Mutations in a minibinder against a DcrB-related protein

Target, a DcrB-related protein from a Thermoleophilia bacterium (possibly a single domain): MQKLRANDYEVNFLEGWRDASQVVLIGPERPVFTPNVQIHREPLPELELDAFFREQRSELAGLDGFRLLEHGDKLLGGQKALYHAYSWELPNQPGIRLRQLQYATSHAGTLFTITCSALEQDWEQVEAGFEMTLAGFAWV

Starting binder, 82 residues: GVYKIRVESDRATVHAVLVARRIRDPRGRRVYRFLIFIYSTPNDSSSGSIRIVRMEYERFATPDEGIAFAEREAREILAAAR

Co-folded model of the target and the binder:
Amino acid sequence: MQKLRANDYEVNFLEGWRDASQVVLIGPERPVFTPNVQIHREPLPELELDAFFREQRSELAGLDGFRLLEHGDKLLGGQKALYHAYSWELPNQPGIRLRQLQYATSHAGTLFTITCSALEQDWEQVEAGFEMTLAGFAWV
Amino acid sequence: GVYKIRVESDRATVHAVLVARRIRDPRGRRVYRFLIFIYSTPNDSSSGSIRIVRMEYERFATPDEGIAFAEREAREILAAAR
């Protein structure tokens, strides 16, 4: 028997079942696009994490107007995580560019991906909120 | 590969952008991992909001299954938005 814990509930689930939960944190509302942070969990891929994340960047490069802004590694909850930041243009929405910052790490046999999203034009204004959210991240 | 999906109603349009690649799962089987970015735009431009409804990481045996999944999700989003 395995247990999933949230802030205000917990539930047991059977062996062989997977926790496919995700977290979406929605920032202060904005007229065009509201910034958000999404935490996703999935099974580990066969590739080493570095190679896996590099291949993901290669596939992302197919997005309209894609620009890689930076990539590297940082600590997330005291553990090494890979990250990349990029921007791209939403289809059929001329001049609307989305900027995303993704972190990826493996923890306890699970691949975790954290994605911060906002309009590119809003990034400077919302960046501190993303930084605070990531700085407060902790493994339990 | 990158795929684009557009599903319309009289009130709104749901868009999905899919970034897909082939990987091996933990058992060594070849699967297609999709990063699926779904957002909606209202047909009435006065509201102006684009929202991320969902960003998904899903795995499928074929690319067609991933595309079909995203189309179903887009239709469900339109139906719920009534």

The site spans a target sheet (Gln38, His40, Glu42, Trp88, Gln100, Gln102), a helical stretch from Phe52 to Gly62, and loops around Phe33, Glu46 and Pro91. The binder meets it mainly with four strands. All structures and outcomes here are predictions from a structural model, unverified by measurement. Each candidate is compared with the working design, the best binder up to that point.

The first candidate carries R24K and R59N. Binder Arg24 and Arg59 form salt bridges with target Glu46 and Glu42, respectively. The ranking is essentially unchanged, and the starting design is kept. Lys24 still rests against Glu46 and Asn59 has no stable partner, so neither bridge appears essential here.

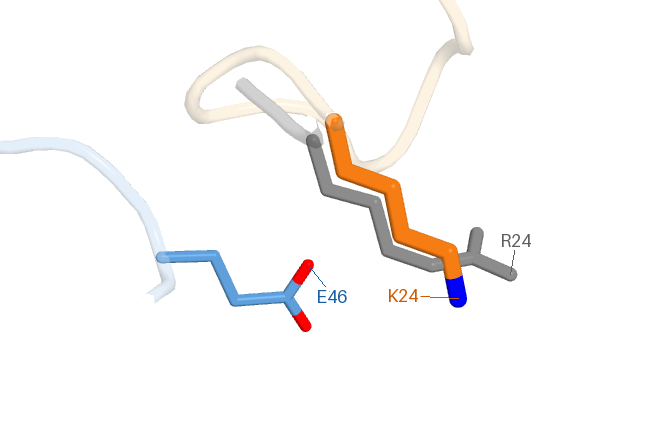
R24K beside target Glu46, with the old side chain gray, the new one orange and target residues blue. Only one of the repeated predictions is pictured each time, with dashes for its possible hydrogen bonds; the text counts only contacts that most of the models share.

Next come R33E, M55L and Y57F. Binder Arg33 pairs with target Glu42, Met55 lies against target Gln38 and Thr115, and Tyr57 hydrogen-bonds to target Gln102. The predicted effect is negative, and the model cannot place the binder reliably. Repulsion between the new glutamate and Glu42 is plausible, but no contacts are available to confirm it.

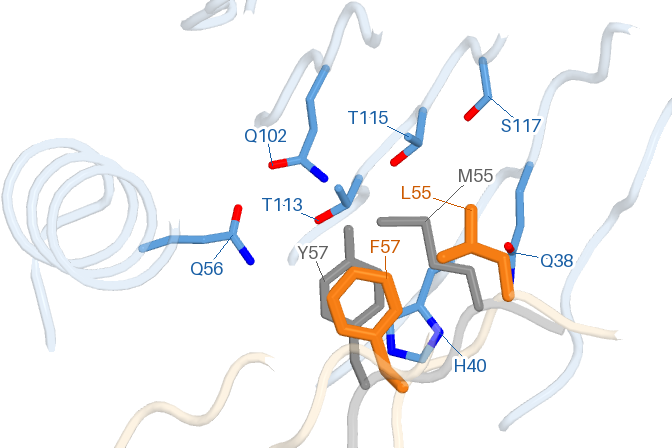
Y57F and M55L with target Gln38, His40, Gln102 and Thr115.

V2I, R24F and F37W alter binder residues that touch target Gly62, Glu46 and the Trp88/Leu90/Leu98 patch, respectively. The effect is computed to be neutral, and the mutations are set aside. Ile2 and Phe24 keep their partners, while Trp37 meets target Leu60, Trp88 and Gln100, apparently trading one set of contacts for another.

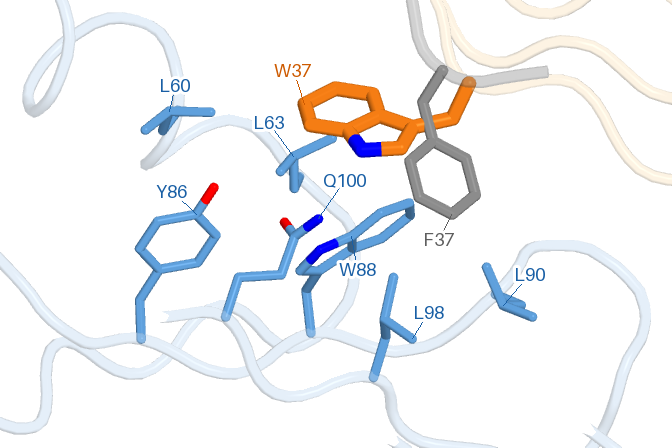
F37W with target Leu60, Trp88, Leu98 and Gln100.

P26A and S49K lie in binder loops, where Pro26 touches target Pro43 and Ser49 hydrogen-bonds to the backbone of target Pro31. This candidate ranks higher and becomes the working design. Ala26 makes a backbone hydrogen bond with target Leu44, possibly using the amide hydrogen that proline lacks. Lys49 forms a salt bridge with target Glu29. Either could explain the gain.

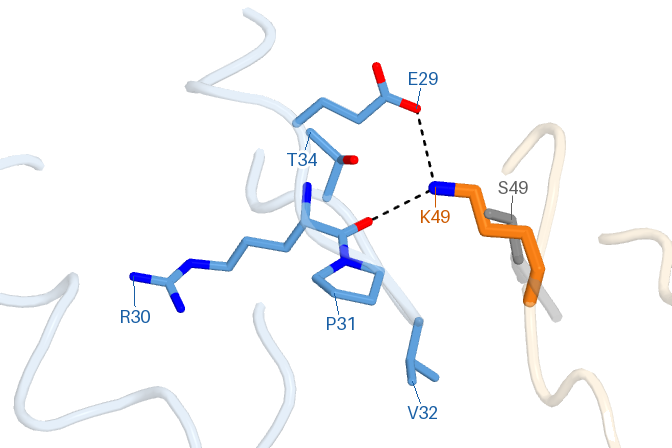
S49K with target Glu29, Arg30 and Pro31.

A12V and G48N affect the periphery: binder Ala12 has no consistent partner, and Gly48 only grazes target Val32. The pair is computed to be favorable and is carried forward. Val12 stays clear of the target and Asn48 merely brushes target Pro31 and Val32, so the contacts do not explain the improvement.

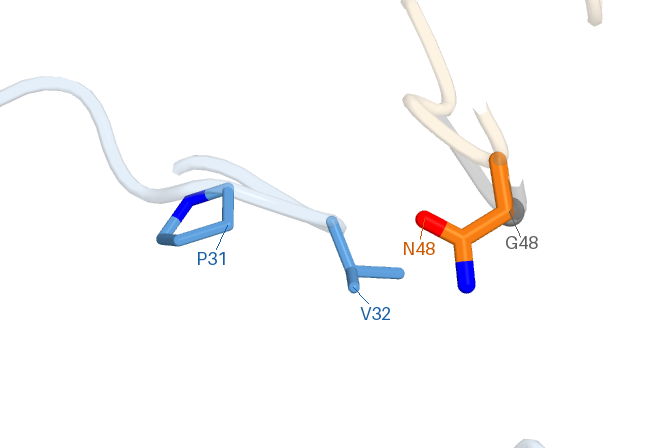
G48N with target Pro31 and Val32.

In the candidate with D25N and K49Y, the residues replaced are binder Asp25, loosely adjoining target Leu44 to Glu46, and Lys49, paired with target Glu29. It is inferior by the score. Asn25 changes little, whereas Tyr49 leans on target Pro31 and gives up the salt bridge, the likelier cause.

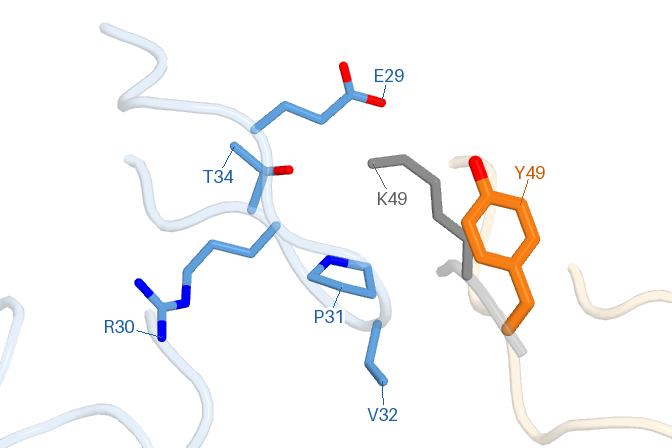
K49Y with target Glu29, Arg30 and Pro31.

R6L, I23L, L35M and R59E follow. Binder Arg6 and Leu35 make marginal contact, Ile23 touches target Phe52, and Arg59 engages target Glu42 and Pro43. The predicted effect is strongly negative. Leu23 leaves Phe52, and binder Glu59 pairs with target Arg18 instead. Since asparagine was tolerated at 59, an acid near Glu42 or the lost Phe52 contact is more suspect than the missing arginine.

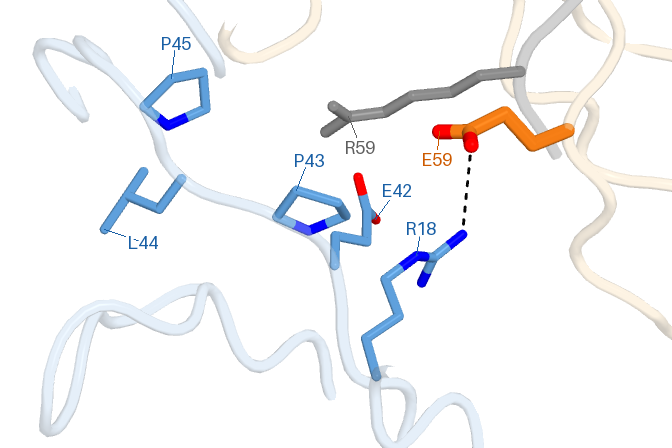
R59E with target Arg18, Glu42 and Pro43.

Another candidate combines R21M, F37Q and M55F. Binder Arg21 lies along the target helix from Phe52 to Glu59, Phe37 touches target Trp88 and Leu98, and Met55 meets target Gln38 and Thr115. It ranks higher, and all three are retained. Met21 covers the same helical surface, Gln37 hydrogen-bonds to target Gln100, and Phe55 adds side-chain and backbone contact with target His40. Each seems to suit its surroundings, though their contributions cannot be separated.

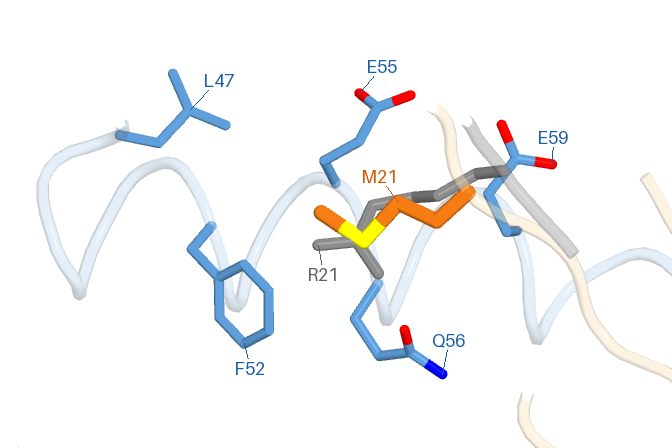
R21M with target Phe52, Glu55, Gln56 and Glu59.

G1M and I50V replace binder Gly1, whose backbone bonds to target Glu59, and Ile50, nestled among target Val32, Phe33, Leu90 and Gln93. The result is computed to be unfavorable. Backbone bonds survive at both positions, but Val50 no longer packs against Val32 or Gln93, suggesting that it underfills the pocket.

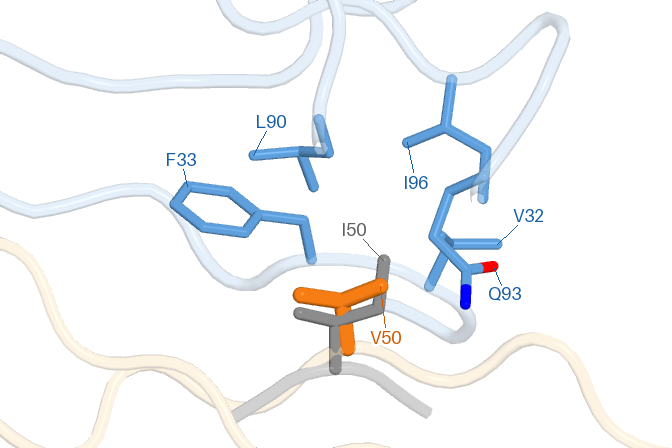
I50V with target Val32, Phe33, Leu90 and Gln93.

A20E, I23L, R33K and R59K are tested together. Binder Ala20 is near target Glu59, Ile23 touches target Pro45 and Phe52, and both arginines pair with target Glu42. The candidate ranks far lower. The lysines keep their salt bridges, but Lys33 loses target Phe52 and Gln56, and Glu20 puts a like charge beside Glu59. Binder Met21 also loses part of its helix contact, so the damage may be shared.

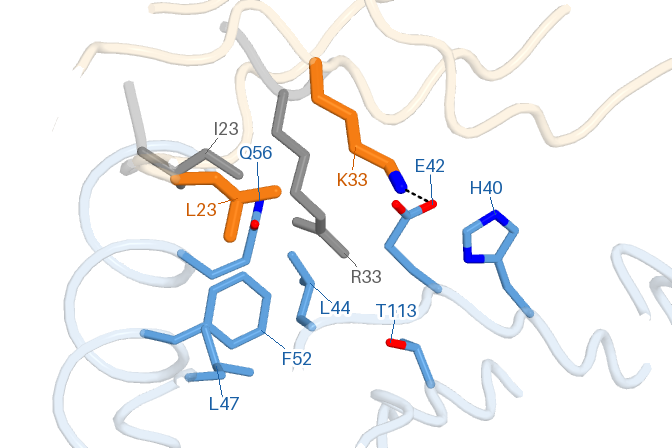
R33K and I23L with target Glu42, Leu44, Phe52 and Gln56.

The next set is H15R, A20F, L35N and I50Q. Binder His15 touches target Pro91 and Asn92, Ala20 and Leu35 have only faint contacts, and Ile50 occupies the pocket by target Phe33. It is markedly inferior by the score. Arg15 keeps its partners, but Gln50 leaves the pocket for target Glu29 and Thr34, and the binder's Lys49 salt bridge disappears. A polar residue probably fits this largely hydrophobic spot poorly.

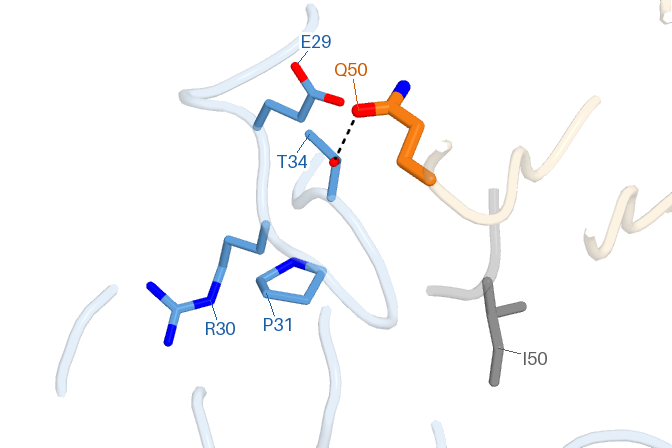
I50Q with target Glu29 and Thr34, the old binder laid onto the new pose.

N48K and F55Y change binder Asn48, at the edge of target Val32, and Phe55, against target Gln38, His40 and Thr115. The predicted effect is negative. Lys48 now touches Val32, and Tyr55 adds hydrogen bonds to target Gln102 and Thr115. The contacts do not account for the decline, although burying a hydroxyl can cost more than its bonds return.

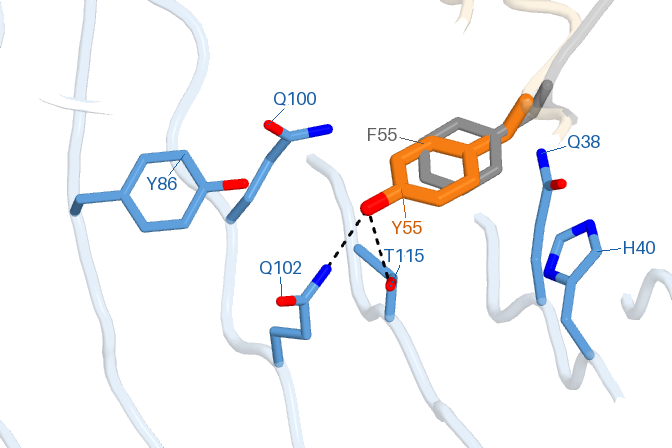
F55Y with target His40, Gln102 and Thr115.

M21W and Y57E replace binder Met21, on the target helix, and Tyr57, which touches target His40, Glu42 and Thr113 and bonds to Gln102. The pair is computed to be highly unfavorable. Trp21 keeps the helix contacts, though its bulk may shift neighboring residues. Glu57 bonds to His40 but sits close to Glu42, making repulsion a likely contributor.

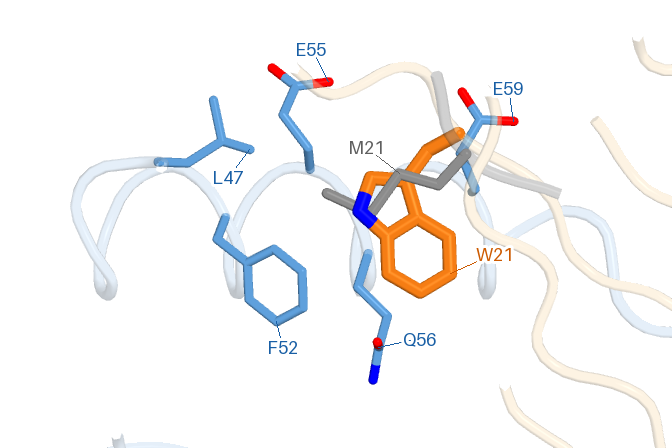
M21W with target Phe52, Glu55, Gln56 and Glu59.

A26F, G28N, Y39L and Y57R come next. Binder Ala26 and Gly28 skim the target, Tyr39 meets target Phe33 and Leu90, and Tyr57 covers target His40, Glu42 and Thr113. This candidate ranks lower. Leu39 touches only target Pro91, while Arg57 bonds to target Thr115 and loses Thr113. Reduced packing from the two tyrosine replacements may be responsible.

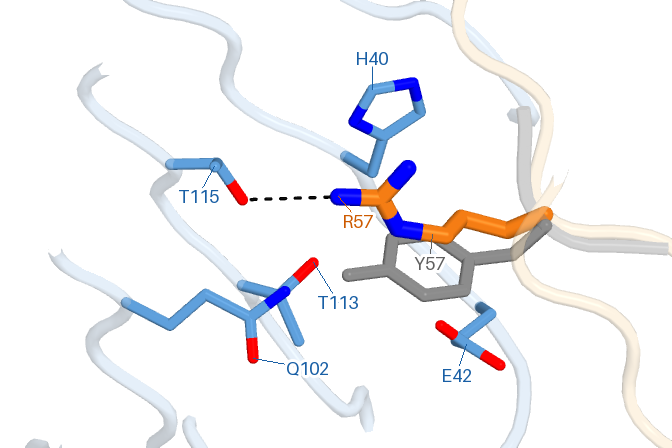
Y57R with target His40, Glu42, Thr113 and Thr115.

M21R and K49S restore starting residues in place of binder Met21, on the target helix, and Lys49, paired with target Glu29. The predicted effect is strongly negative. Arg21 gains a salt bridge to target Glu55 but loses Phe52 and Gln56, and Ser49 cannot replace the Glu29 pairing. This supports the methionine and lysine jointly, without apportioning credit.

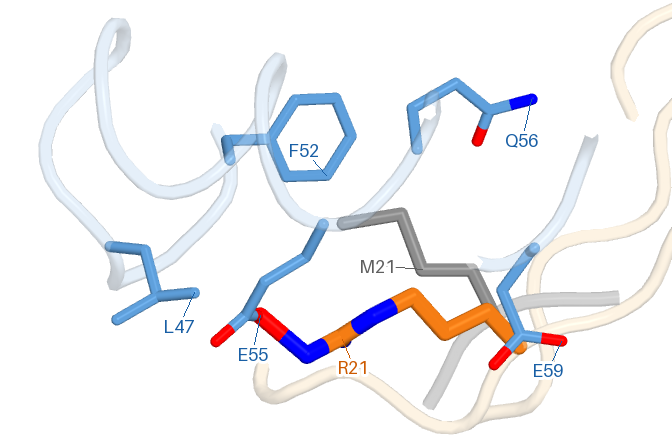
M21R with target Phe52, Glu55, Gln56 and Glu59.

T41V, K49T and F55P act on binder Thr41, near target Gln93, Lys49, paired with target Glu29, and Phe55, against the target sheet. The combination is inferior by the score. Val41 gains contact with Gln93, but Thr49 drops the salt bridge and Pro55 loses target His40 and Thr115. Those losses probably outweigh the gain.

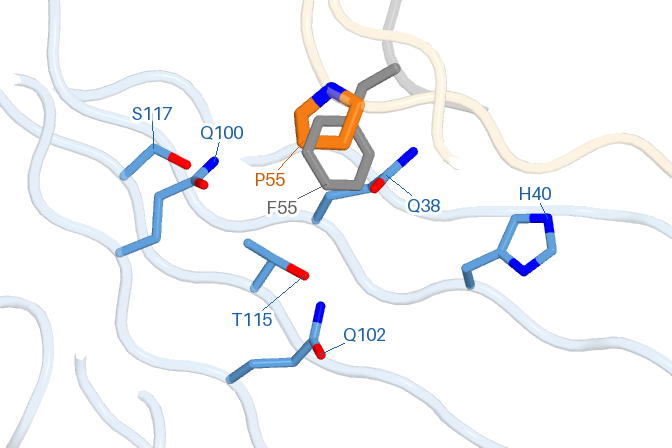
F55P with target Gln38, His40 and Thr115.

H15D, L35Q, I52L and Y57I form another candidate. Binder His15 touches target Pro91 and Asn92, Leu35 grazes the target helix, Ile52 meets target Phe33, and Tyr57 bonds to target Gln102. The set is computed to be favorable and becomes the working design. Asp15 retains Pro91, Leu52 retains Phe33, and Ile57 lies against target His40 and Thr113. Gln35 now bonds to Gln102, which may relieve position 57 of its polar role.

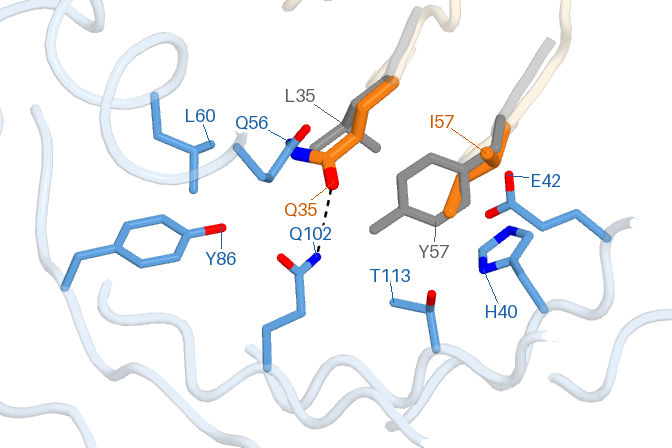
Y57I and L35Q with target His40, Gln102 and Thr113.

V2L, V19I, N48Y and I50F enlarge four binder residues. Val2 and Val19 both touch target Leu63, Asn48 is peripheral, and Ile50 fills the pocket by target Phe33. The candidate ranks lower. Ile19 loses Leu63, and Phe50 keeps only target Gln93, giving up the backbone bond to target Val32. The ring is probably too large for the pocket.

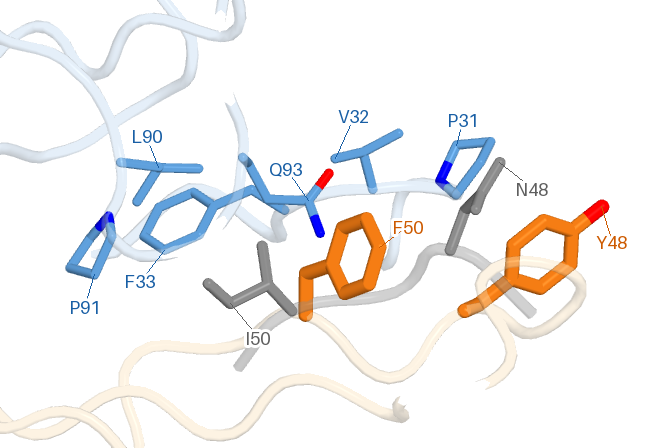
I50F and N48Y with target Val32, Phe33, Leu90 and Gln93.

The best design overall is the one that introduced H15D, L35Q, I52L and Y57I, and it also carries P26A, S49K, A12V, G48N, R21M, F37Q and M55F. It ranks far higher than the start and has a confidently predicted interface.

Final binder: GVYKIRVESDRVTVDAVLVAMRIRDARGRRVYRFQIQIYSTPNDSSSNKIRLVRFEIERFATPDEGIAFAEREAREILAAAR

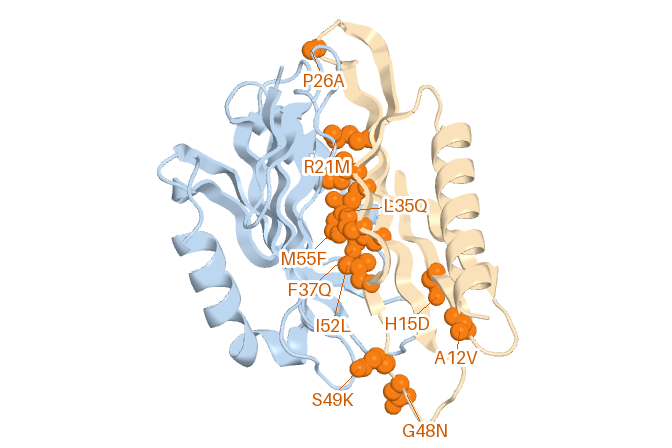
The final complex, with the target pale blue, the binder pale orange and side chains that differ from the start as orange spheres.

The predictions favor a binder with well-fitted nonpolar side chains: Met21 and Ile23 by target Phe52, Ile50 in the Val32/Phe33/Leu90 pocket with Tyr39 and Leu52 nearby, and Phe55 and Ile57 over target His40. They favor binder glutamines at 35 and 37, facing target Gln102 and Gln100, along with Lys49 for target Glu29 and Arg33 for target Glu42. The salt bridges from binder positions 24 and 59 appear more dispensable. The predictions disfavor acids close to target Glu42 or Glu59, a smaller, bulkier or polar residue at binder position 50, and loss of the positive charge at 49. Because every candidate carries several mutations, these preferences for individual positions remain inferences.